The target is the cyclic diguanosine monophosphate-binding protein from Neptunomonas.

Target sequence: MDNPTLAQQNRRRFTRINFDAQCTLSSAENEWKVTLIDICLKGALIESHHDIVLSVSDQVALKIMLEGSDIVITMPARINHQLKHRFGFQAMSMELDDISHLRRLVELNLGDSVLLERELVQLYNT

Starting minibinder sequence: SIIEAALKLLKEMFKKYGISEFAEPQLDKFERKVKEAEDGGDEEAILDLLLDALTIFYYFYNNQ

Predicted complex (target, then binder):
Amino acid sequence: MDNPTLAQQNRRRFTRINFDAQCTLSSAENEWKVTLIDICLKGALIESHHDIVLSVSDQVALKIMLEGSDIVITMPARINHQLKHRFGFQAMSMELDDISHLRRLVELNLGDSVLLERELVQLYNT
Amino acid sequence: SIIEAALKLLKEMFKKYGISEFAEPQLDKFERKVKEAEDGGDEEAILDLLLDALTIFYYFYNNQ
Repeated sequence: MDNPTLAQQNRRRFTRINFDAQCTLSSAENEWKVTLIDICLKGALIESHHDIVLSVSDQVALKIMLEGSDIVITMPARINHQLKHRFGFQAMSMELDDISHLRRLVELNLGDSVLLERELVQLYNT
Repeated sequence: SIIEAALKLLKEMFKKYGISEFAEPQLDKFERKVKEAEDGGDEEAILDLLLDALTIFYYFYNNQ
């Protein structure tokens, strides 16, 4: 029992979003309805049983539609990993309105803005 | 004021890092939203807007 932190280290994954949302993944030629598993300002994790084939050079976008509102968050993204039916995306340049909505969404699910402040501080270290 | 100082810093950072093609429309939008929040007396919204504008630099810094 020399390293019990391995189970605790598995909890460093992105915080799961605790609300109903519809999510669409779009590329230049295709559009798929997908399941949003996790999201943060750095990216998103989705699941889909469609036959999705993407490369790191593909420009794609995730559109996240919040249930019960007119708000649509658009995350321009590129794929950074895939394992079976799960696809991980790195967020690219988002517009200000989308950032604001995503920040609020992440803060509500974390209950705290500390992680966001830490990432912003790292931007200022240059 | 603190808000005015933060706005000047953000404008200098947008200019210094050379991200004006994407950032210019976002900065215009940011300034409009800050003015609306000031007119409404909503200081918390102004601080949130400053944090969101800084996240734009995060994307450029981390996605080079």

Every structure and binding outcome here comes from computation, not measurement.

## Variant 1: positions 51 and 54

With p.Leu51Gln and p.Leu54Gln in binder helix 3, predicted binding is weaker. In the starting design, Leu51 rests against target Leu120 and Leu54 grazes target Tyr124. The variant cannot be placed reliably, so a loss of hydrophobic contact is only a possible cause. The starting sequence remains the working design.

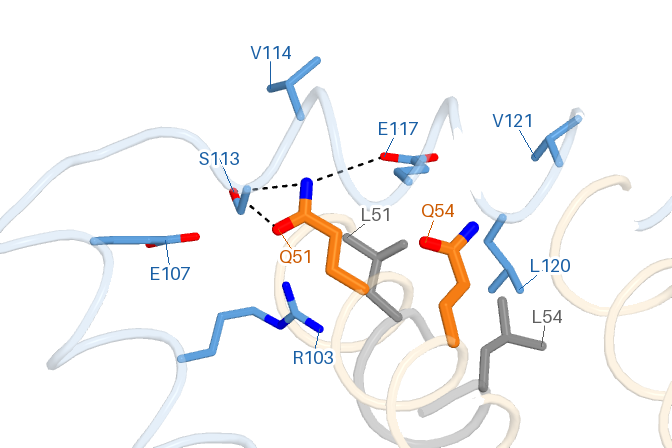
Mutations p.Leu51Gln and p.Leu54Gln, with old side chains gray, new ones orange and target residues, including Arg103 and Leu120, blue. The close-ups each come from a single predicted structure, whose polar contacts are dashed; some don't hold up in repeat predictions, and the text doesn't count them.

## Variant 2: position 59

The helix 3 mutation p.Tyr59Leu is predicted to stabilize the complex and enters the working design. Tyrosine hydrogen-bonds to the backbone of target Leu41 and lies against Leu41, Ala91 through Met94, and Ile99. Leucine touches only Met94. The reduced contact does not explain the gain, although a smaller nonpolar side chain may fit this site more easily.

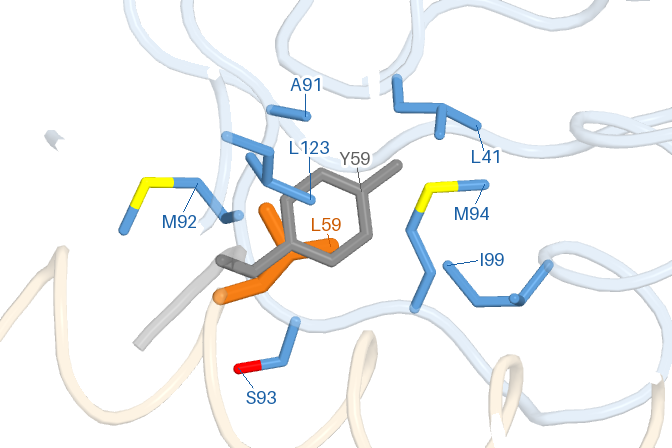
Mutation p.Tyr59Leu beside target Leu41, Ala91, Met94 and Ile99.

## Variant 3: positions 29, 58 and 60

Combining p.Lys29Leu in helix 2 with p.Tyr58Pro and p.Phe60Val in helix 3 is expected to hurt greatly. In the working design, Lys29 forms a salt bridge with target Asp97, Tyr58 meets target Leu123, Tyr124 and Thr126, and Phe60 skims target Ser93. No dependable complex emerges, and the set is dropped. Leucine cannot pair charges and proline tends to break helices, so either could contribute.

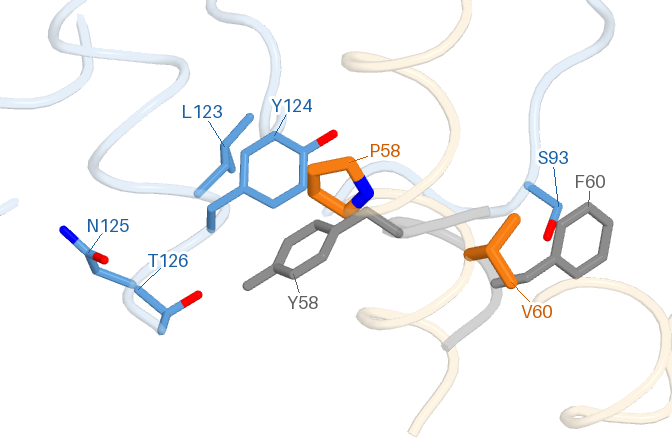
Mutations p.Tyr58Pro and p.Phe60Val with target Ser93, Leu123 and Tyr124.

## Variant 4: positions 52, 55 and 58

Predicted binding is far weaker with p.Asp52Leu, p.Thr55Leu and p.Tyr58His, all in helix 3. Beforehand, Asp52 pairs with target Arg103 and hydrogen-bonds to Ser100, while binder Thr55 and Tyr58 hydrogen-bond to target Tyr124 and the Leu123 backbone, respectively. Disrupting these polar links may explain the decline, but the new geometry is uncertain. None of the mutations is kept.

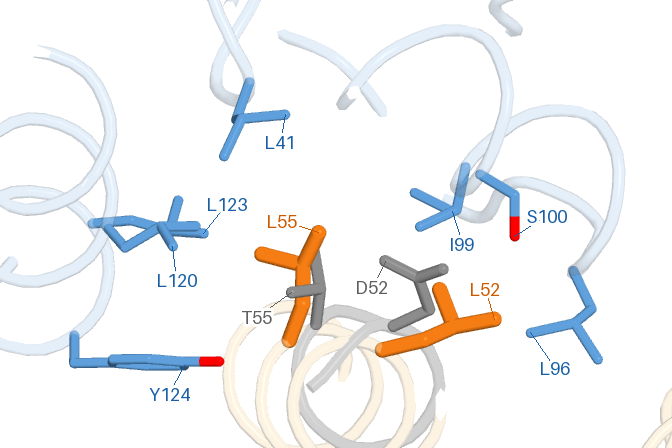
Mutations p.Asp52Leu and p.Thr55Leu, overlaid on the earlier pose, with target Ile99, Ser100 and Tyr124.

## Variant 5: position 61

The mutation p.Tyr61Asp is predicted to destabilize the complex severely and is discarded. Tyr61, in binder helix 3, has no persistent target contact, and the variant has no reliable placement, so contacts offer no explanation. Aspartate, a poor helix former, might disturb the binder's own structure.

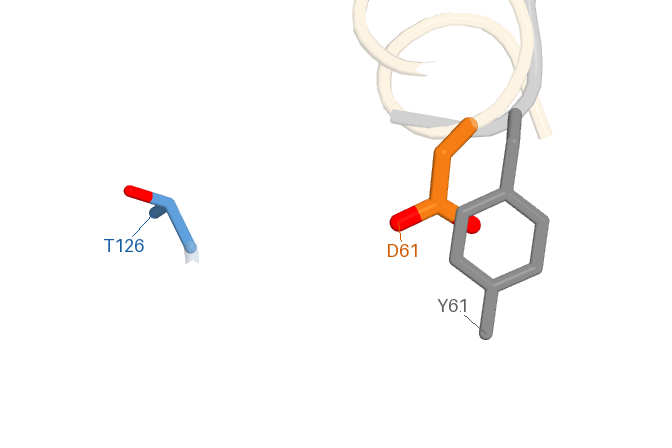
Mutation p.Tyr61Asp with target Thr126.

## Variant 6: positions 22, 26 and 48

Together, p.Phe22Asn, p.Gln26Ala and p.Asp48Trp make predicted binding much weaker. The binder's loop residue Phe22 covers target Ser93 through Glu95, Gln26 in helix 2 hydrogen-bonds to the target Leu96 backbone, and Asp48 in helix 3 pairs with target Arg103. The replacements give up the ring, amide and charge behind those contacts. Their separate effects are unknown, the complex is unresolved, and the working design stands.

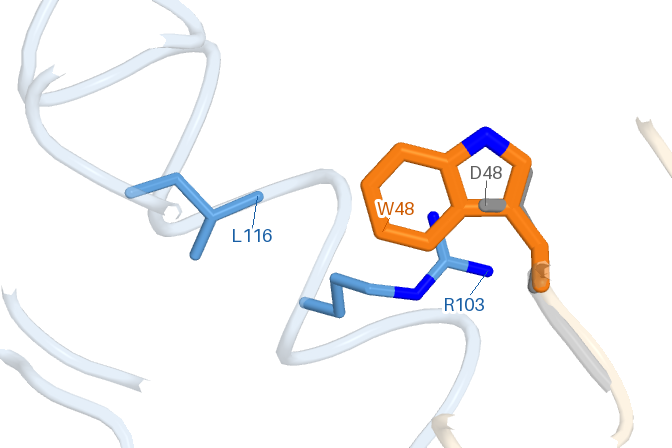
Mutation p.Asp48Trp with target Arg103 and Leu116.

## Variant 7: positions 29, 60 and 63

A variant carrying p.Lys29Ile, p.Phe60Tyr and p.Asn63Phe has sharply weaker predicted binding and is set aside. Isoleucine cannot keep the salt bridge to target Asp97, and phenylalanine lacks the amide of binder Asn63, which hydrogen-bonds to target Gln90 and the Ala91 backbone. Binder Phe60 has only marginal contact. The polar losses are plausible causes, though no trustworthy pose confirms them.

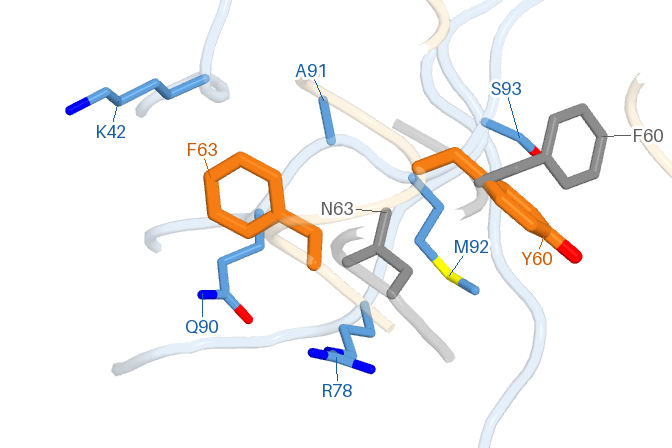
Mutations p.Asn63Phe and p.Phe60Tyr near target Gln90 through Ser93.

## Variant 8: positions 51 and 54

The pair p.Leu51Gln and p.Leu54Gln, now tested alongside binder Leu59, is expected to hurt greatly. Here Leu51 contacts target Leu120 and Tyr124, and binder Leu54 lightly touches Tyr124. The variant again lacks a convincing placement and is not retained. Making both positions polar may remove too much hydrophobic surface.

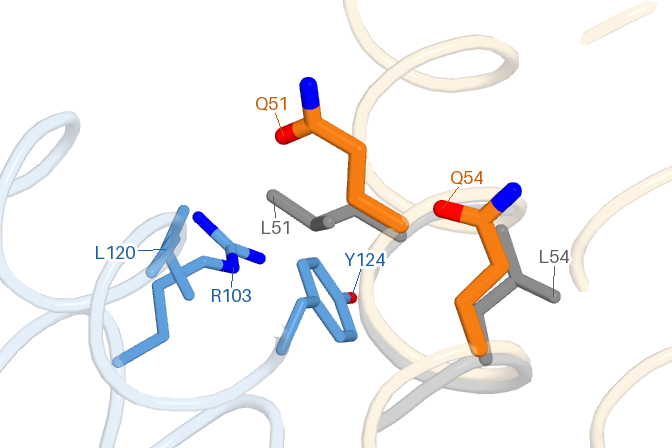
Mutations p.Leu51Gln and p.Leu54Gln, overlaid on the earlier pose, with target Arg103, Leu120 and Tyr124.

## Variant 9: positions 33 and 52

Introducing p.Lys33Glu and p.Asp52Glu is predicted to destabilize the complex strongly. Lys33, in binder helix 2, forms a salt bridge with target Asp97, which glutamate would tend to repel. Binder Glu52 keeps its charge but may be too long for target Ser100 and Arg103. Both ideas remain inferences without a reliable model, and neither mutation is kept.

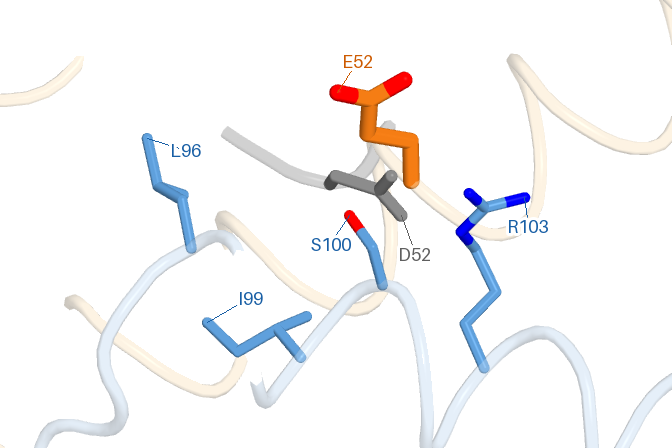
Mutation p.Asp52Glu with target Ile99, Ser100 and Arg103.

## Variant 10: positions 55 and 56

The helix 3 mutations p.Thr55Ile and p.Ile56Phe are expected to help, and both join the working design. Position 55 gives up target Leu123 and its hydrogen bond to Tyr124, keeps Ile99, and gains Leu41, Arg103 and Leu120. Binder Phe56 meets target Leu96 and Ile99 as isoleucine does, while binder Lys29 loses contact with Leu96. Fuller packing on this largely nonpolar surface probably underlies the joint gain.

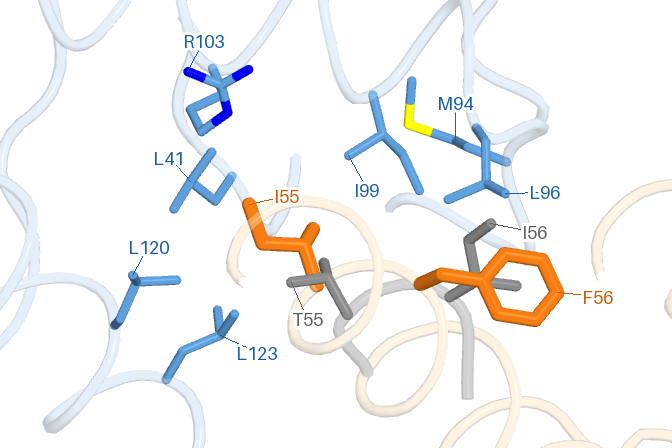
Mutations p.Thr55Ile and p.Ile56Phe among target Leu41, Leu96, Ile99 and Leu120.

## Variant 11: positions 2, 51 and 63

With p.Ile2Tyr, p.Leu51Gln and p.Asn63Asp, predicted binding is stronger, and all three are carried forward. Position 2, in helix 1, has no lasting target contact either way. Gln51 retains leucine's contacts with target Arg103 and Leu120, so glutamine appears tolerable here with binder Leu54 intact.

Position 63 stays against target Met92 but trades hydrogen bonds with Gln90 and Ala91 for bonds to the Ser93 side chain and backbone. Elsewhere, binder Tyr58 gains a backbone hydrogen bond to target Tyr124, and Leu59 reaches target Ala91. The new bonds may matter, but no mutation can be credited alone.

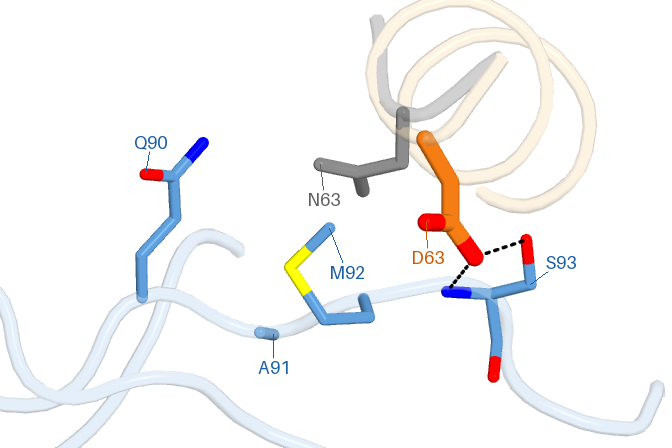
Mutation p.Asn63Asp beside target Gln90 through Ser93.

## Variant 12: position 62

Predicted binding is essentially unchanged by p.Asn62Gln, near the end of helix 3. Asparagine brushes target Met92, whereas the longer glutamine hydrogen-bonds to target Gln90 and the Ala91 backbone. These bonds may merely replace bonds to water. The working design keeps Asn62.

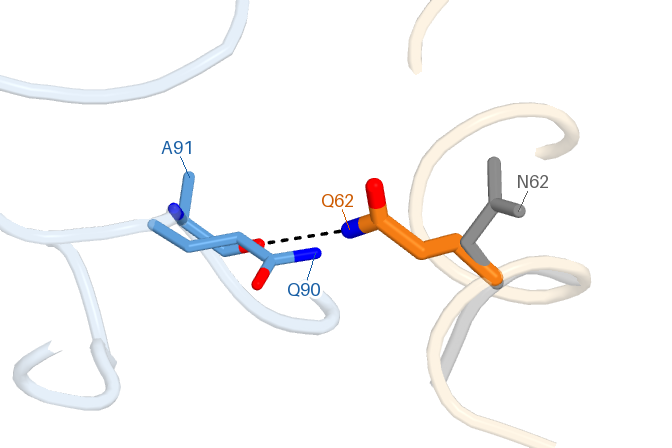
Mutation p.Asn62Gln with target Gln90 and Ala91.

## Variant 13: positions 23 and 48

Pairing p.Ala23Asn with p.Asp48Glu is expected to hurt, and neither is adopted. Position 23, in helix 2, makes no consistent target contact before or after. Glu48 still touches target Arg103 but loses the salt bridge, suggesting that side-chain length matters as well as charge. An effect of binder Asn23 cannot be excluded.

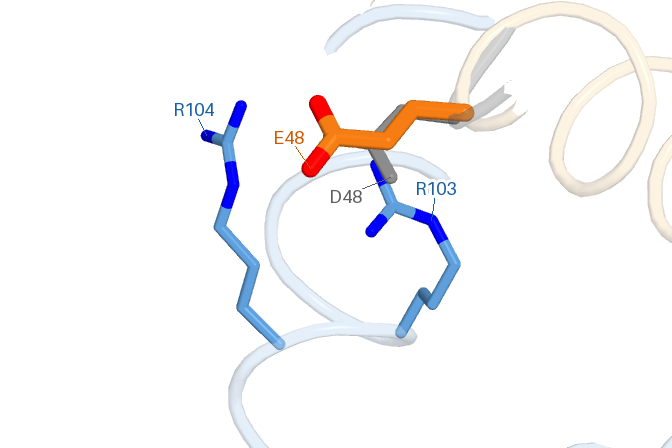
Mutation p.Asp48Glu with target Arg103 and Arg104.

## Variant 14: position 20

The loop mutation p.Ser20Glu weakens predicted binding and is dropped. Neither residue engages the target steadily, yet binder Tyr58 loses its backbone hydrogen bond to target Tyr124. The effect may be indirect, as local contacts do not account for it.

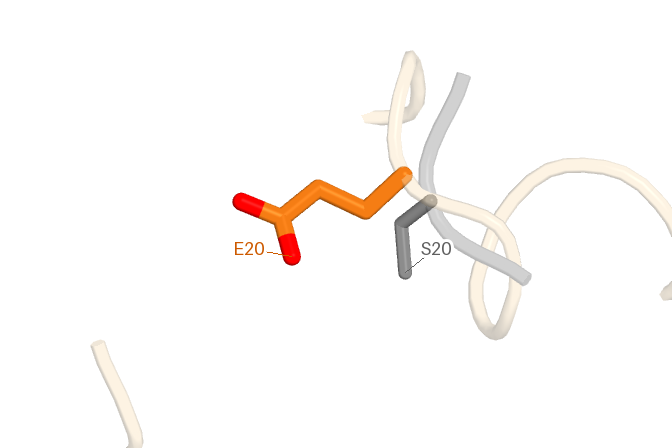
Mutation p.Ser20Glu, with no target residue close enough to draw.

## Variant 15: position 43

In helix 3, p.Glu43Ile leaves predicted binding about the same. Neither side chain makes sustained contact with the target, consistent with a position that contributes little to the interface. The working design retains Glu43.

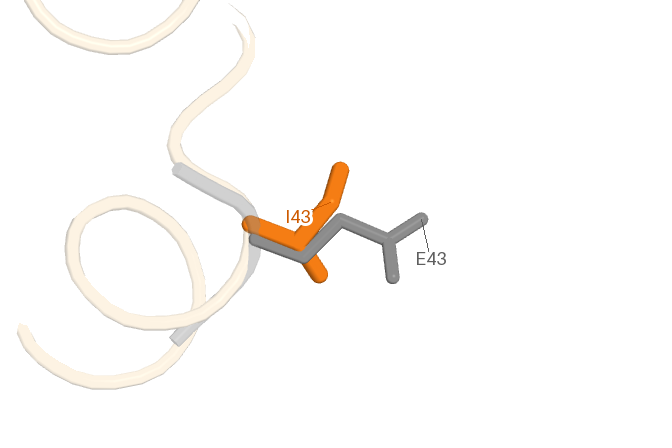
Mutation p.Glu43Ile, with no target residue within drawing range.

## Variant 16: position 30

The helix 2 mutation p.Phe30Val is predicted to destabilize the complex, so Phe30 stays. Valine contacts target Leu96 more fully than phenylalanine does. However, binder Gln26 loses its packing against Leu96, Gln51 leaves target Arg103, and Leu54 loses its backbone hydrogen bond to target Tyr124. The larger ring may help hold the binder's helices in position.

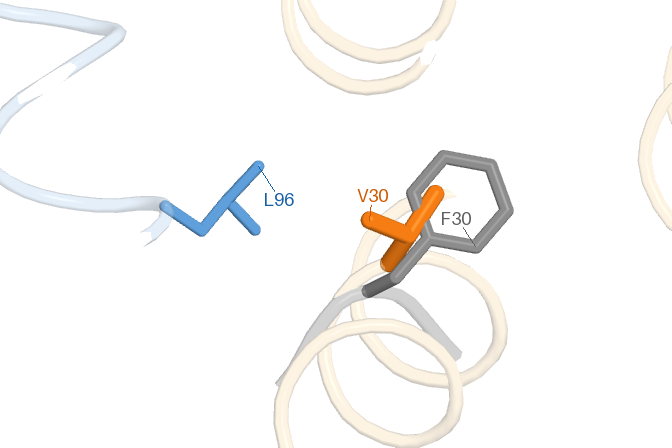
Mutation p.Phe30Val beside target Leu96.

## Variant 17: position 59

Predicted binding is far weaker with p.Leu59Glu, which is not kept. Glutamate exchanges leucine's packing against target Ala91 and Met94 for a hydrogen bond to the Met94 backbone. Other contacts shift: binder Ile55 trades target Leu41 for Leu123, and binder Gln26 and Leu54 lose interactions while Asp52 and Tyr58 gain hydrogen bonds. The cost of putting a charge in a nonpolar site probably outweighs the additions.

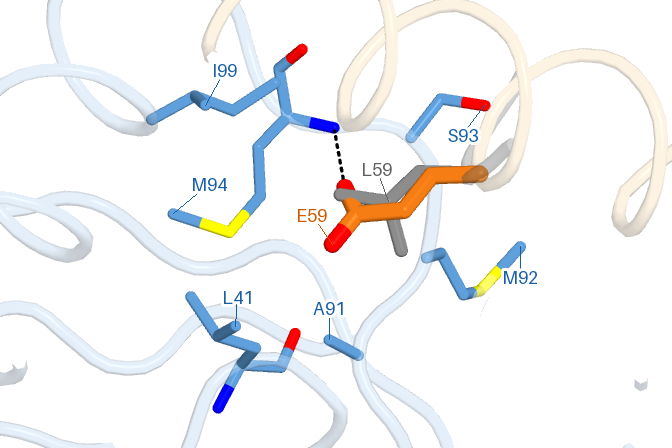
Mutation p.Leu59Glu with target Leu41, Ala91, Met94 and Ile99.

## Final design and target preferences

The best design is variant 11, with far stronger predicted binding than the start and a confidently modelled interface. It carries p.Ile2Tyr, p.Leu51Gln, p.Thr55Ile, p.Ile56Phe, p.Tyr59Leu and p.Asn63Asp.

Final sequence: SYIEAALKLLKEMFKKYGISEFAEPQLDKFERKVKEAEDGGDEEAILDLLQDALIFFYLFYNDQ

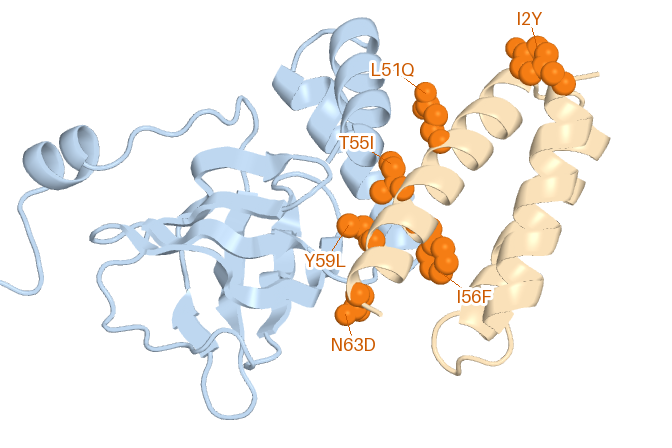
The final complex, with the target pale blue, the binder pale orange and side chains that differ from the start as orange spheres.

The predictions favor a hydrophobic center on binder helix 3: Ile55 and Phe56 against target Ile99, and a compact, nonpolar Leu59 against target Ala91 and Met94. Binder Leu54 and Tyr58 extend this face to target Tyr124. Binder Phe14, Phe22 and Gln26 cover target Ser93 through Leu96, with a bulky Phe30 preferred nearby.

Around this center, the favored designs match the target's charges, with binder Lys29 and Lys33 facing target Asp97 and the short acids Asp48 and Asp52 facing target Arg103. Binder Asp63 adds hydrogen bonds to target Ser93.

The predictions argue against acidic residues at binder positions 20, 59 and 61 and against valine at 30. With less certainty, because the mutations come in groups, they also disfavor disrupting the salt bridges, placing proline in helix 3, and making positions 51 and 54 polar together.